Nanobody replacements against a 5-formyltetrahydrofolate cyclo-ligase-like protein

The target is 5-formyltetrahydrofolate cyclo-ligase-like isoform X2 from Liolophura japonica, possibly just one domain of it: MVKHSYLPLDCLCLRQNRRLSLSIIQVHKSLLSLAMLLKMPQYQQSRRVSVFLSMKDEIQTHKIMEDLFSSRKDCFIPQYSKAGMKMVRLDSTADYNSLPETRWKIKQPALDDVREDALDTGGLDLILMPGLGFTKRGLRLGRGKGYYDNYLRLCRKKGSNPLTIALAYSVQILDDIPMSESDVPVDHVLFADKSEMRQ

Our starting nanobody, numbered sequentially along its chain, is: EVQLVESGGGLVQPGGSLRLSCAASDYIFLAYVLGWYRQAPGKGREFVAAISTDGITEYADSVKGRFTISRDNSKNTVYLQMNSLRAEDTAVYYCAAQDRFIDDPDYWGQGTQVTVSS

Predicted starting complex, target first:
């Protein structure tokens, strides 16, 4: 029993209640949730942070990477393989700019690019969590094969318990998401709405 | 469970056109790159075209300029418009869903036959 379908065929709540594609205007609205992150004490106190390298339809993380470098925090990024996902060190903006892209314009280090693995050098304090959708309670609808759920379980097996934070557009906030007992909720879900414009 | 359903194959003369359709489940359509592979008799499957959730397209060199891939988000469907068909386009065409991180298909449709015959 290897394949585990944590996402049913009836993800109709995403289709019926949200636009299925994100516009450029939605990307601009992500700046409010970014500002919320930068003000969180848990982010400010963190030292070893993983950040996903966003697709166009996700919250854009480039400014978070810039903040990590300017704040002299350690930045780690996903590296995907058939064996799963690792979090490996990213040294600088120049390092980021030199990363190869998949044919789908997703940057990640080549598999033969040997880099520091976060779990080998002390683990992570904080993981920024990607997803298609989130609930306010921290349930997450991921992309693909459960890379982040598997990684979090690996962290726990190695004695690491990083804080998990999701940044979401308001359209990604759902009423419910089906989850298995092996899924790990996100500790904080940050999203912007008009009632919070005073931030 | 059924994830990808192809339709639109058939017999067509050289220079003709066909439009293939692939209907996907809600999650597969939202999370995966959808595309087309084909398998001619005695050959392995070869990439034809794919489109990401955010509209990035990729084509095999052999079909560029003749084939167009598109998506209809209201119907969870990807289309392959095949124009200027040639005998070498004869194959079983498979809809595929692939992980955008590990360029490797996870799900396949049952296939639809395209035959280009003079």
């Amino acid at each position: 029993m290897v394949k585990h379908s944590y996402l049913p065929l009836d993800c109709l709540c995403l289709r019926q209640n949200r636009r299925l594609s994100l516009s450029i205007i939605q990307v601009h609205k992500s700046l409010l949730s970014l500002a919320m992150l930068l003000k969180m004490p848990q982010y400010q106190q963190s030292r070893r942070v993983s950040v996903f390298l966003s697709m166009k339809d996700e919250i854009q993380t480039h400014k978070i990477m810039e903040d990590l470098f300017s704040s002299r925090k350690d930045c780690f990024i996903p590296q995907y393989s058939k064996a799963g996902m690792k979090m490996v060190r990213l040294d600088s903006t120049a390092d980021y700019n030199s990363l190869p892209e998949t044919r789908w314009k997703i940057k990640q280090p080549a598999l033969d690019d040997v880099r520091e693995d976060a779990l080998d050098t002390g683990g992570l304090d904080l993981i920024l969590m990607p997803g298609l959708g989130f609930t306010k309670r921290g349930l997450r609808l991921g992309r693909g094969k459960g890379y982040y759920d598997n990684y979090l379980r690996l962290c726990r097996k190695k004695g690491s318990n990083p804080l998990t934070i999701a940044l979401a557009y308001s359209v990604q906030i759902l009423d419910d998401i089906p989850m298995s007992e092996s899924d790990v909720p996100v500790d904080h879900v940050l999203f912007a709405d008009k009632s919070e414009m005073r931030q | 469970e059924v994830q990808l359903v192809e339709s639109g194959g058939g017999l067509v003369q050289p220079g003709g056109s066909l439009r293939l359709s692939c209907a996907a489940s809600d999650y597969i359509f939202l999370a995966y790159v959808l595309g087309w592979y084909r398998q001619a008799p005695g050959k392995g499957r070869e990439f034809v075209a794919a489109i990401s959730t955010d509209g990035i397209t990729e084509y095999a060199d052999s079909v560029k300029g003749r084939f167009t891939i598109s998506r209809d988000n209201s119907k969870n469907t990807v289309y392959l418009q095949m124009n200027s068909l040639r005998a070498e386009d004869t194959a079983v065409y498979y809809c595929a869903a692939q992980d955008r991180f590990i360029d490797d298909p996870d799900y396949w449709g049952q296939g639809t036959q395209v035959t280009v015959s003079s």

Every structure and every change in binding here is a prediction, and none comes from a measurement.

Trial 1. We begin with G55D in CDR2 and R100F in CDR3, and the pair is expected to help. Position 55 has no lasting contact with either side chain. The binder's R100 lies against target M55, W104 and I106, with its positive charge near target R143. Phenylalanine keeps that packing and rests on R143 too. Removing the repulsion may contribute, though we cannot separate the two replacements. Both enter the parent sequence, our running best.

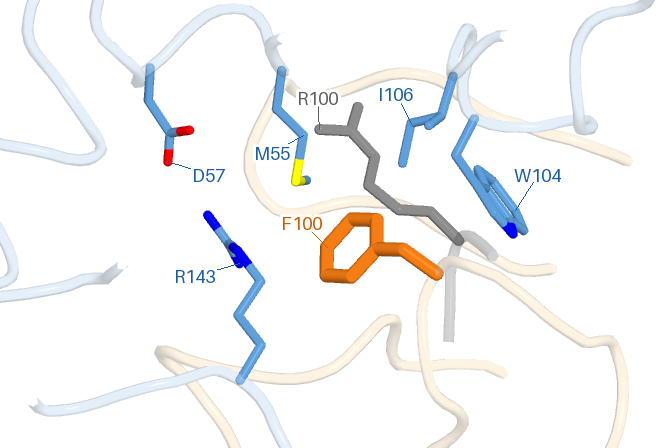
R100F beside target M55, W104, I106 and R143, with the old side chain gray, the new one orange and target residues blue. The close-ups each come from a single predicted structure, whose polar contacts are dashed; the description keeps to bonds found in a majority of the models.

Trial 2. Y27E and Y32A, both in CDR1, bring a large predicted loss. In the parent sequence, Y27 touches target L141 and hydrogen-bonds to the backbone of G142 and G144, while the binder's Y32 covers G144. The variant cannot be placed reliably, so its contacts are unknown. Glycines leave backbone exposed, and plausibly the rings fit there in a way these replacements cannot.

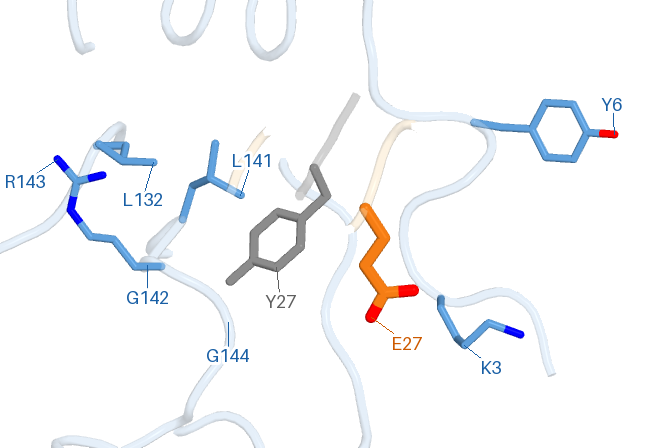
Y27E with target L141, G142, R143 and G144.

Trial 3. With L30I in CDR1 and T53R in CDR2, the design scores below the parent sequence. Residue 30 leaves the target's helical L14 and R18 for L132. The binder's T53 only grazes target R18 and R143, and arginine finds no stable partner, perhaps because those neighbors are also positive. The binder's D54 also loses target K56.

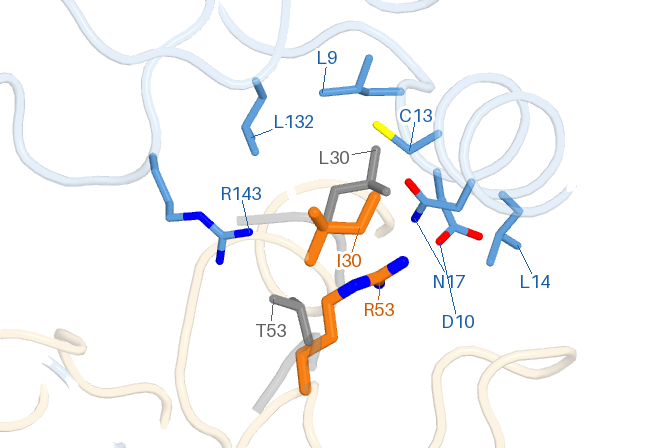
L30I and T53R with target L14, L132 and R143.

Trial 4. Next come F100R and D104E in CDR3, and predicted binding is essentially unchanged. Arginine again brings its charge near target R143, while glutamate keeps the aspartate's salt bridge to target K82. The binder's F101 gains target M55, and its D103 gains a hydrogen bond to target W104. Either these offset the repulsion, or the repulsion costs little. We keep the parent sequence.

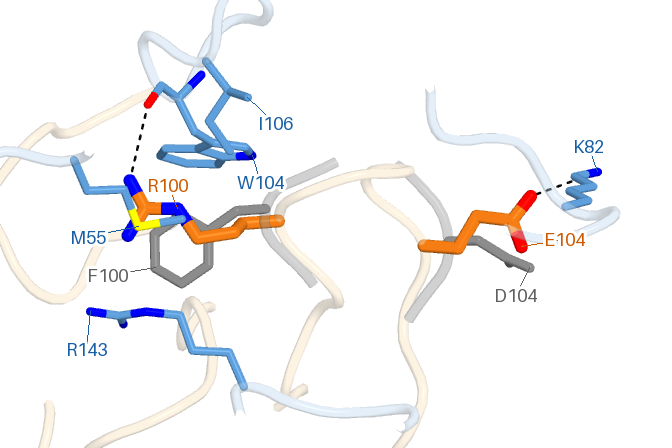
F100R and D104E with target M55, K82, W104 and R143.

Trial 5. F29E, S52W, F100D and I102W together are expected to hurt badly. They reach into every CDR: F29 normally meets target R18, S52 meets target W104, F100 covers the patch around target M55, and I102 sits on target Y80, S81 and K82. No dependable binding mode emerges. The tryptophans may crowd the interface while the acids remove nonpolar surface, but we cannot tell which matters.

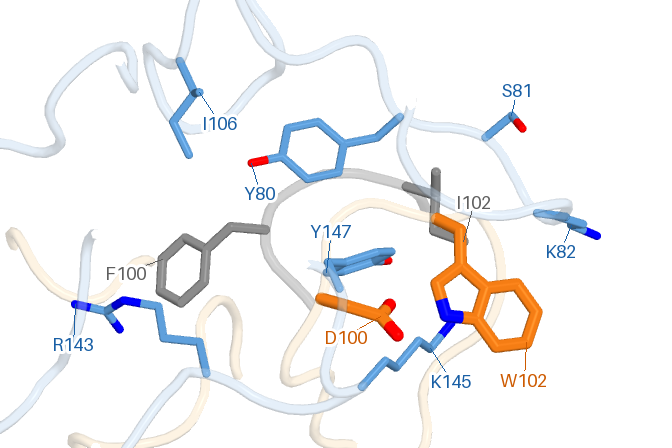
F100D and I102W, overlaid on the parent's pose, with target Y80, S81, K82 and R143.

Trial 6. Now we combine Y27I, V33W, I56E and D106N, and the variant scores far below the parent sequence. Its placement is uncertain, so we reason from the old contacts. Isoleucine cannot make Y27's side-chain hydrogen bonds, and neutral asparagine cannot keep D106's salt bridge to target K145. The binder's V33 and I56 both lean on target W104, which may accept neither extra bulk nor an acid there.

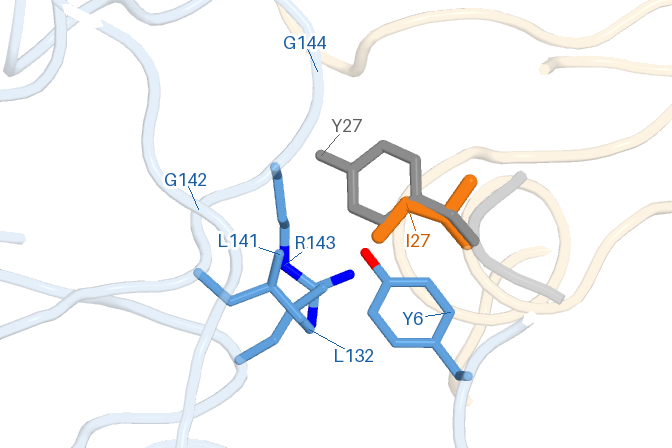
Y27I, overlaid on the parent's pose, with target L141, G142 and G144.

Trial 7. For A31F in CDR1 with F101V in CDR3, the predicted loss is large. A31 just brushes target L132, R143 and G144, and there may be little room for a ring. The binder's F101 packs against target Y80, I106 and Y147, with a backbone hydrogen bond to Q108. Valine would probably underfill that site, although the model offers no trustworthy complex to check.

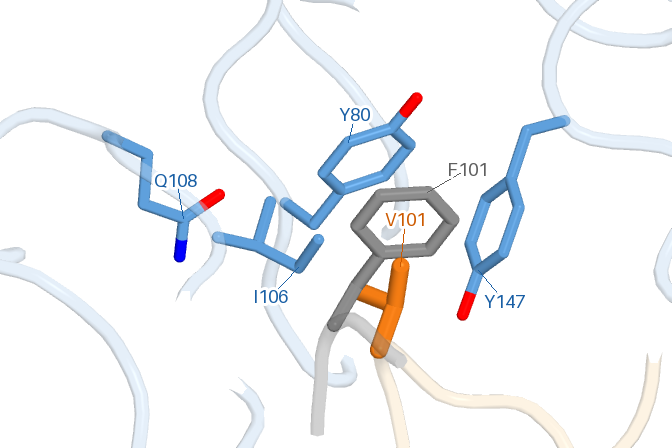
F101V with target Y80, I106, Q108 and Y147.

Trial 8. Y32W, S52T, I102A and D103Y are expected to hurt. Alanine gives up the hold of I102 on target Y80, S81 and K82. The new Y103 takes over that area, but abandons the aspartate's salt bridge to target R103. The binder's W32 moves from target G144 to R143 and K145, and its T52 stays on target W104. With the bridge from binder D99 to target K145 also gone, the new contacts apparently fail to compensate.

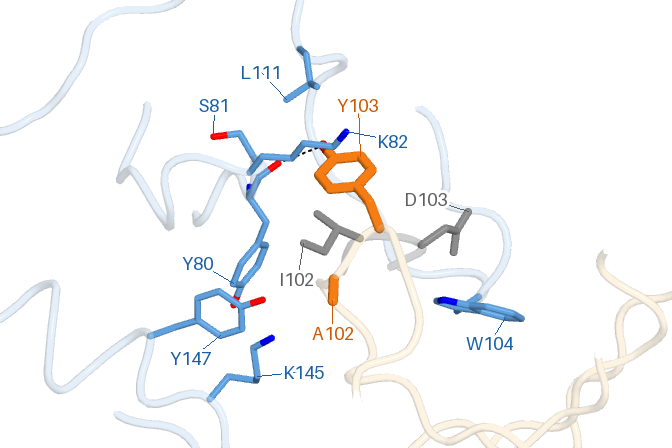
D103Y and I102A with target Y80, S81, K82 and K145.

Trial 9. F29Y, T53S, Q98I and D104E give a predicted gain. In CDR1, the ring at 29 shifts from target R18 to R15. Serine at 53 remains marginal, isoleucine at 98 loses a faint touch on target W104, and E104 preserves the bridge to target K82. Elsewhere, binder D26, F47 and F101 pick up target L7, R103 and R143 respectively, while binder D99 loses its bridge to target K145. The contacts single out no cause, and all four replacements join the parent sequence.

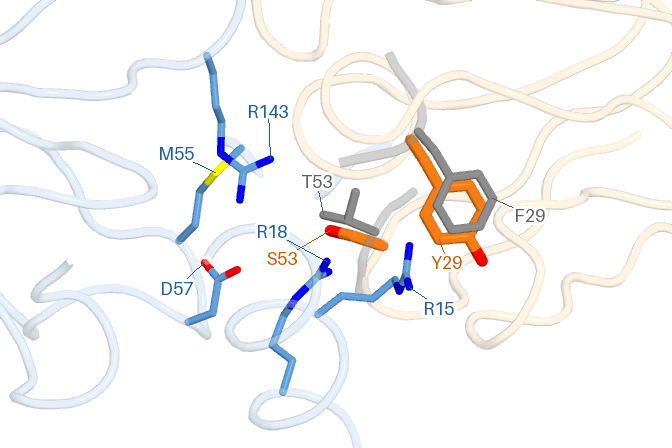
T53S and F29Y with target R15, R18 and R143.

Trial 10. On this new parent sequence, L30I, S53F, F101L and D103S are expected to hurt severely. Residue 30 trades target C11 for L132, and the ring at 53 reaches target M55 and R143. In CDR3, leucine keeps target Y80 and Y147 but loses I106 and R143. Serine still hydrogen-bonds to target W104, yet cannot pair with the charge of R103. Those CDR3 losses may outweigh the added ring.

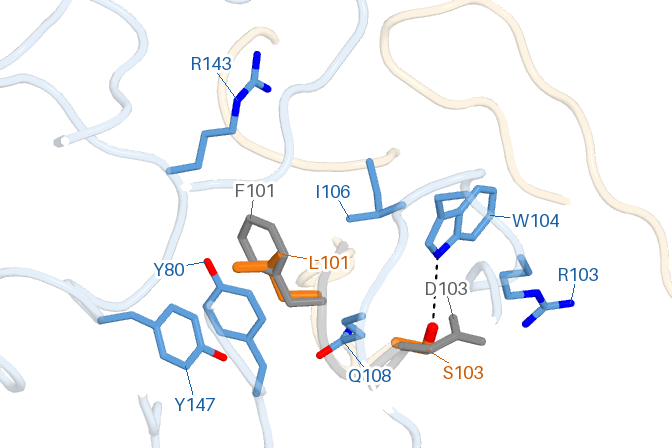
F101L and D103S with target Y80, R103, I106 and Y147.

Trial 11. A large predicted loss follows V33R, I56S, D103N and Y107D. Arginine at 33 still meets target W104, but serine at 56 scarcely reaches it and lets go of K105. Asparagine, like serine before it, keeps the hydrogen bond from position 103 and loses the bridge to target R103. Position 107 stays out of contact. A likely reading is that this target loop needs both nonpolar cover and an opposing charge.

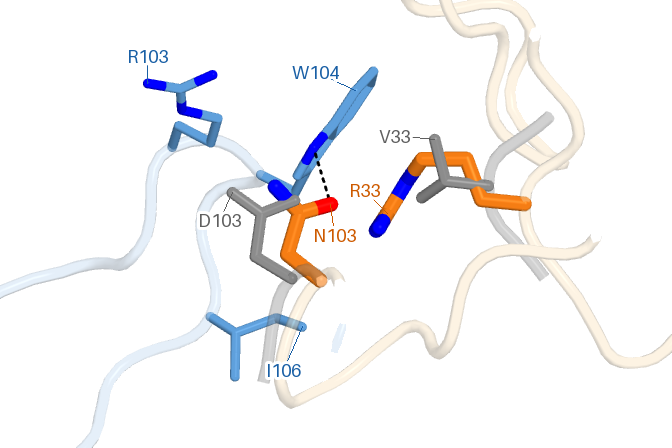
D103N and V33R with target R103, W104 and I106.

Trial 12. The combination L30Y, S52F, D103Y and Y107R scores well below the parent sequence, a large drop. The nanobody shifts on the target. Its Y30 meets target L14 and R18 instead of C11 and R15, its F52 spans target W104 and I106, and its R107 finds no partner. Tyrosine at 103 loses the bridge to target R103, although binder E58 forms one. The larger rings may be forcing a poorer fit.

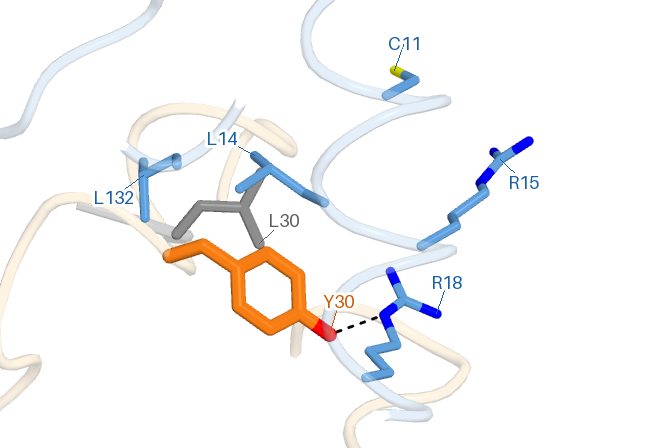
L30Y with target C11, L14, R15 and R18.

Trial 13. Here we make A50Y, D55Y, D99I and I102L, which are expected to hurt greatly. The model cannot settle on a pose. In the parent sequence, A50 sits against target W104, where tyrosine may be too large, and D55 has no steady partner. Isoleucine cannot supply D99's hydrogen bond to target Y147, and leucine changes the shape presented to target Y80, S81 and K82.

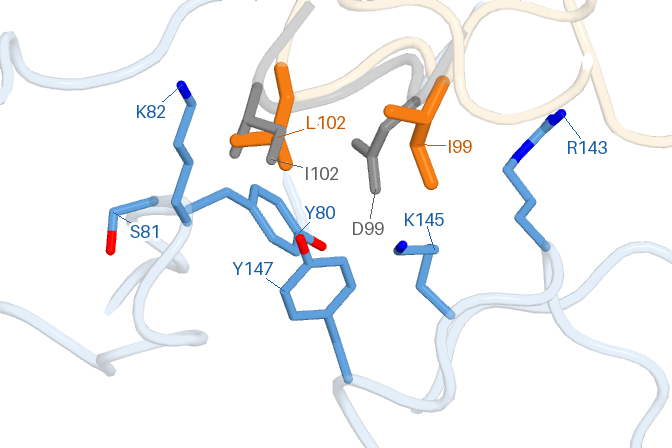
I102L and D99I with target Y80, S81, K82 and Y147.

Trial 14. A50F with F101Y yields a predicted loss. The ring at 50 reaches target R103 as well as W104, but binder F47 loses the former and binder E58 the latter, despite gaining a bridge to R103. Tyrosine at 101 retains most of its site, exchanging target R143 for M55. The added bulk seems to displace neighbors, though either replacement could be responsible.

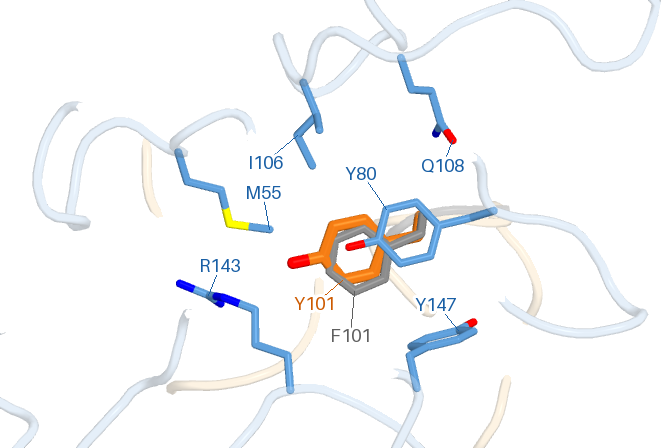
F101Y with target M55, Y80, I106 and Y147.

Trial 15. D99I and F101T, both in CDR3, score far below the parent sequence. Isoleucine leaves target Y147 and rests on K145. Threonine provides its own hydrogen bond to target Y147 and still touches Y80, but loses I106, R143 and the backbone bond to Q108. So restoring a hydrogen bond to that tyrosine does not rescue the pair, perhaps because threonine fills so little space.

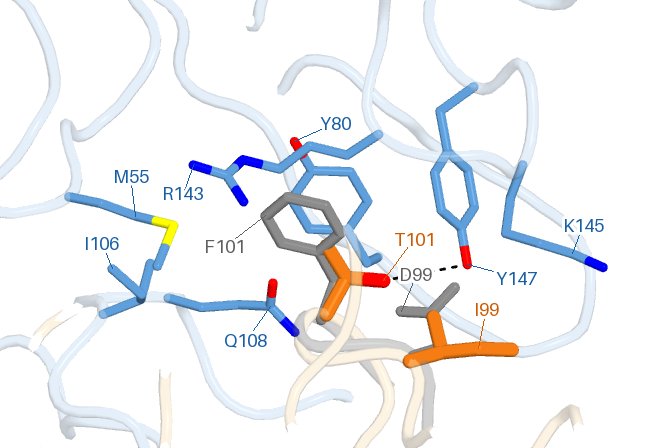
F101T and D99I with target Y80, I106, K145 and Y147.

Trial 16. Y32F, F100E, I102H and D106F together are expected to hurt. Without its hydroxyl, residue 32 leaves target G144. Histidine at 102 loses target Y80, while the ring at 106 stays on target K145. Glutamate at 100 forms a salt bridge to target R143, and binder D99 regains its bridge to K145. Even complementary charges, then, do not guarantee a predicted gain when packing is lost nearby.

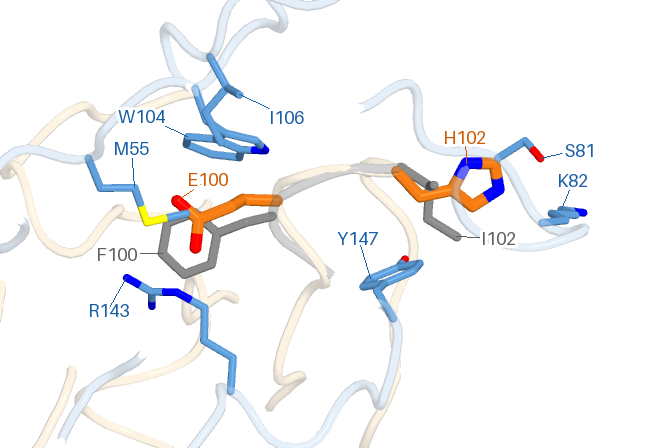
F100E and I102H with target M55, S81, K82 and R143.

Trial 17. With Y29F, Y32F, S53R and D54Y, we see a predicted loss. F29 no longer holds target R15, although F32 this time stays on target G144. Arginine at 53 pairs with target D57 but sits close to positive R143. Tyrosine at 54 spreads across target M55, K56 and D57. Meanwhile, binder D26 loses target L7 and binder L30 loses its backbone bond to target R143, so a looser CDR1 may outweigh the new CDR2 contacts.

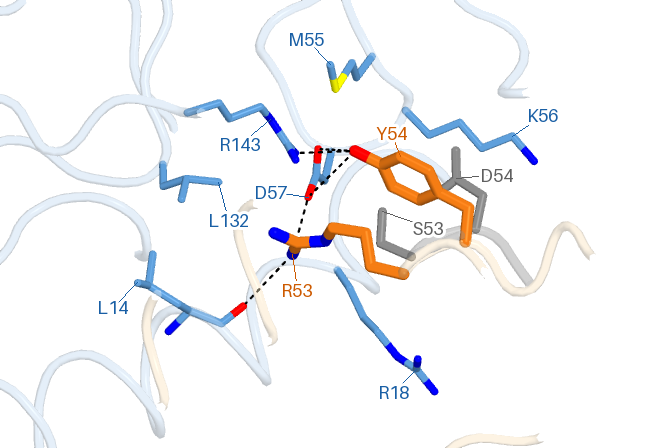
D54Y and S53R with target M55, K56, D57 and R143.

Trial 18. The pair Y27W and F101M scores below the parent sequence. Tryptophan keeps target L141 and the bond to G142, and reaches H4, but loses L7 and the bond to G144. Methionine at 101 holds target Y80 and Y147 while releasing I106 and R143. Both seem to be incomplete substitutes for the original rings.

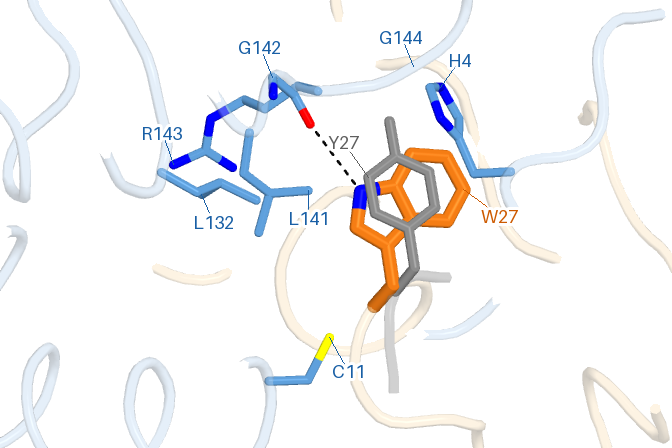
Y27W with target H4, L141, G142 and G144.

The best design is therefore the one from trial 9, carrying F29Y, T53S, G55D, Q98I, R100F and D104E. It scores far above the start, with a confidently modelled interface, and its sequence is: EVQLVESGGGLVQPGGSLRLSCAASDYIYLAYVLGWYRQAPGKGREFVAAISSDDITEYADSVKGRFTISRDNSKNTVYLQMNSLRAEDTAVYYCAAIDFFIDEPDYWGQGTQVTVSS

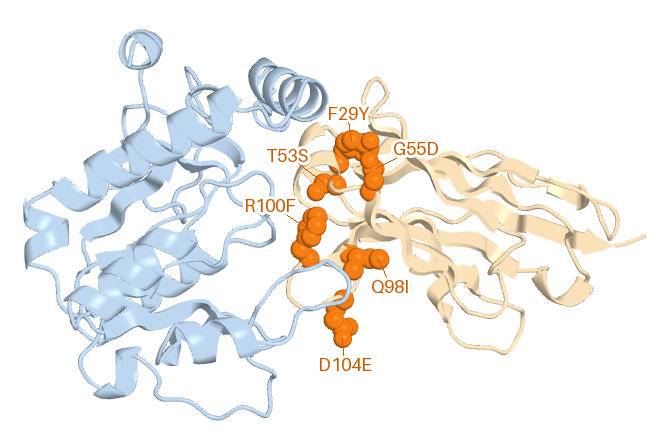
The final complex, with the target pale blue, the binder pale orange and side chains that differ from the start as orange spheres.

So what does this target want? Since replacements always come in groups, our preferences for single positions are inferences. In CDR1, the predictions favor tyrosine at 27, bonded to the backbone of target G142 and G144, tyrosine at 32 over G144, and Y29 and L30 against the target helix around R15. Around target W104, they favor compact residues at binder positions 33, 50 and 52, with isoleucine at 56.

In CDR3, they favor phenylalanine at 101 among target Y80, I106 and Y147, and isoleucine at 102 against target Y80 to K82. Phenylalanine suits position 100, though arginine appears tolerable. Acids complete the arrangement: binder D99 bonds to target Y147, binder D103 pairs with target R103, and an acid at 104 pairs with target K82. The predictions argue against crowding target W104, replacing the rings at binder 27 and 101, removing the charge at binder 103, or giving up established packing for new contacts elsewhere.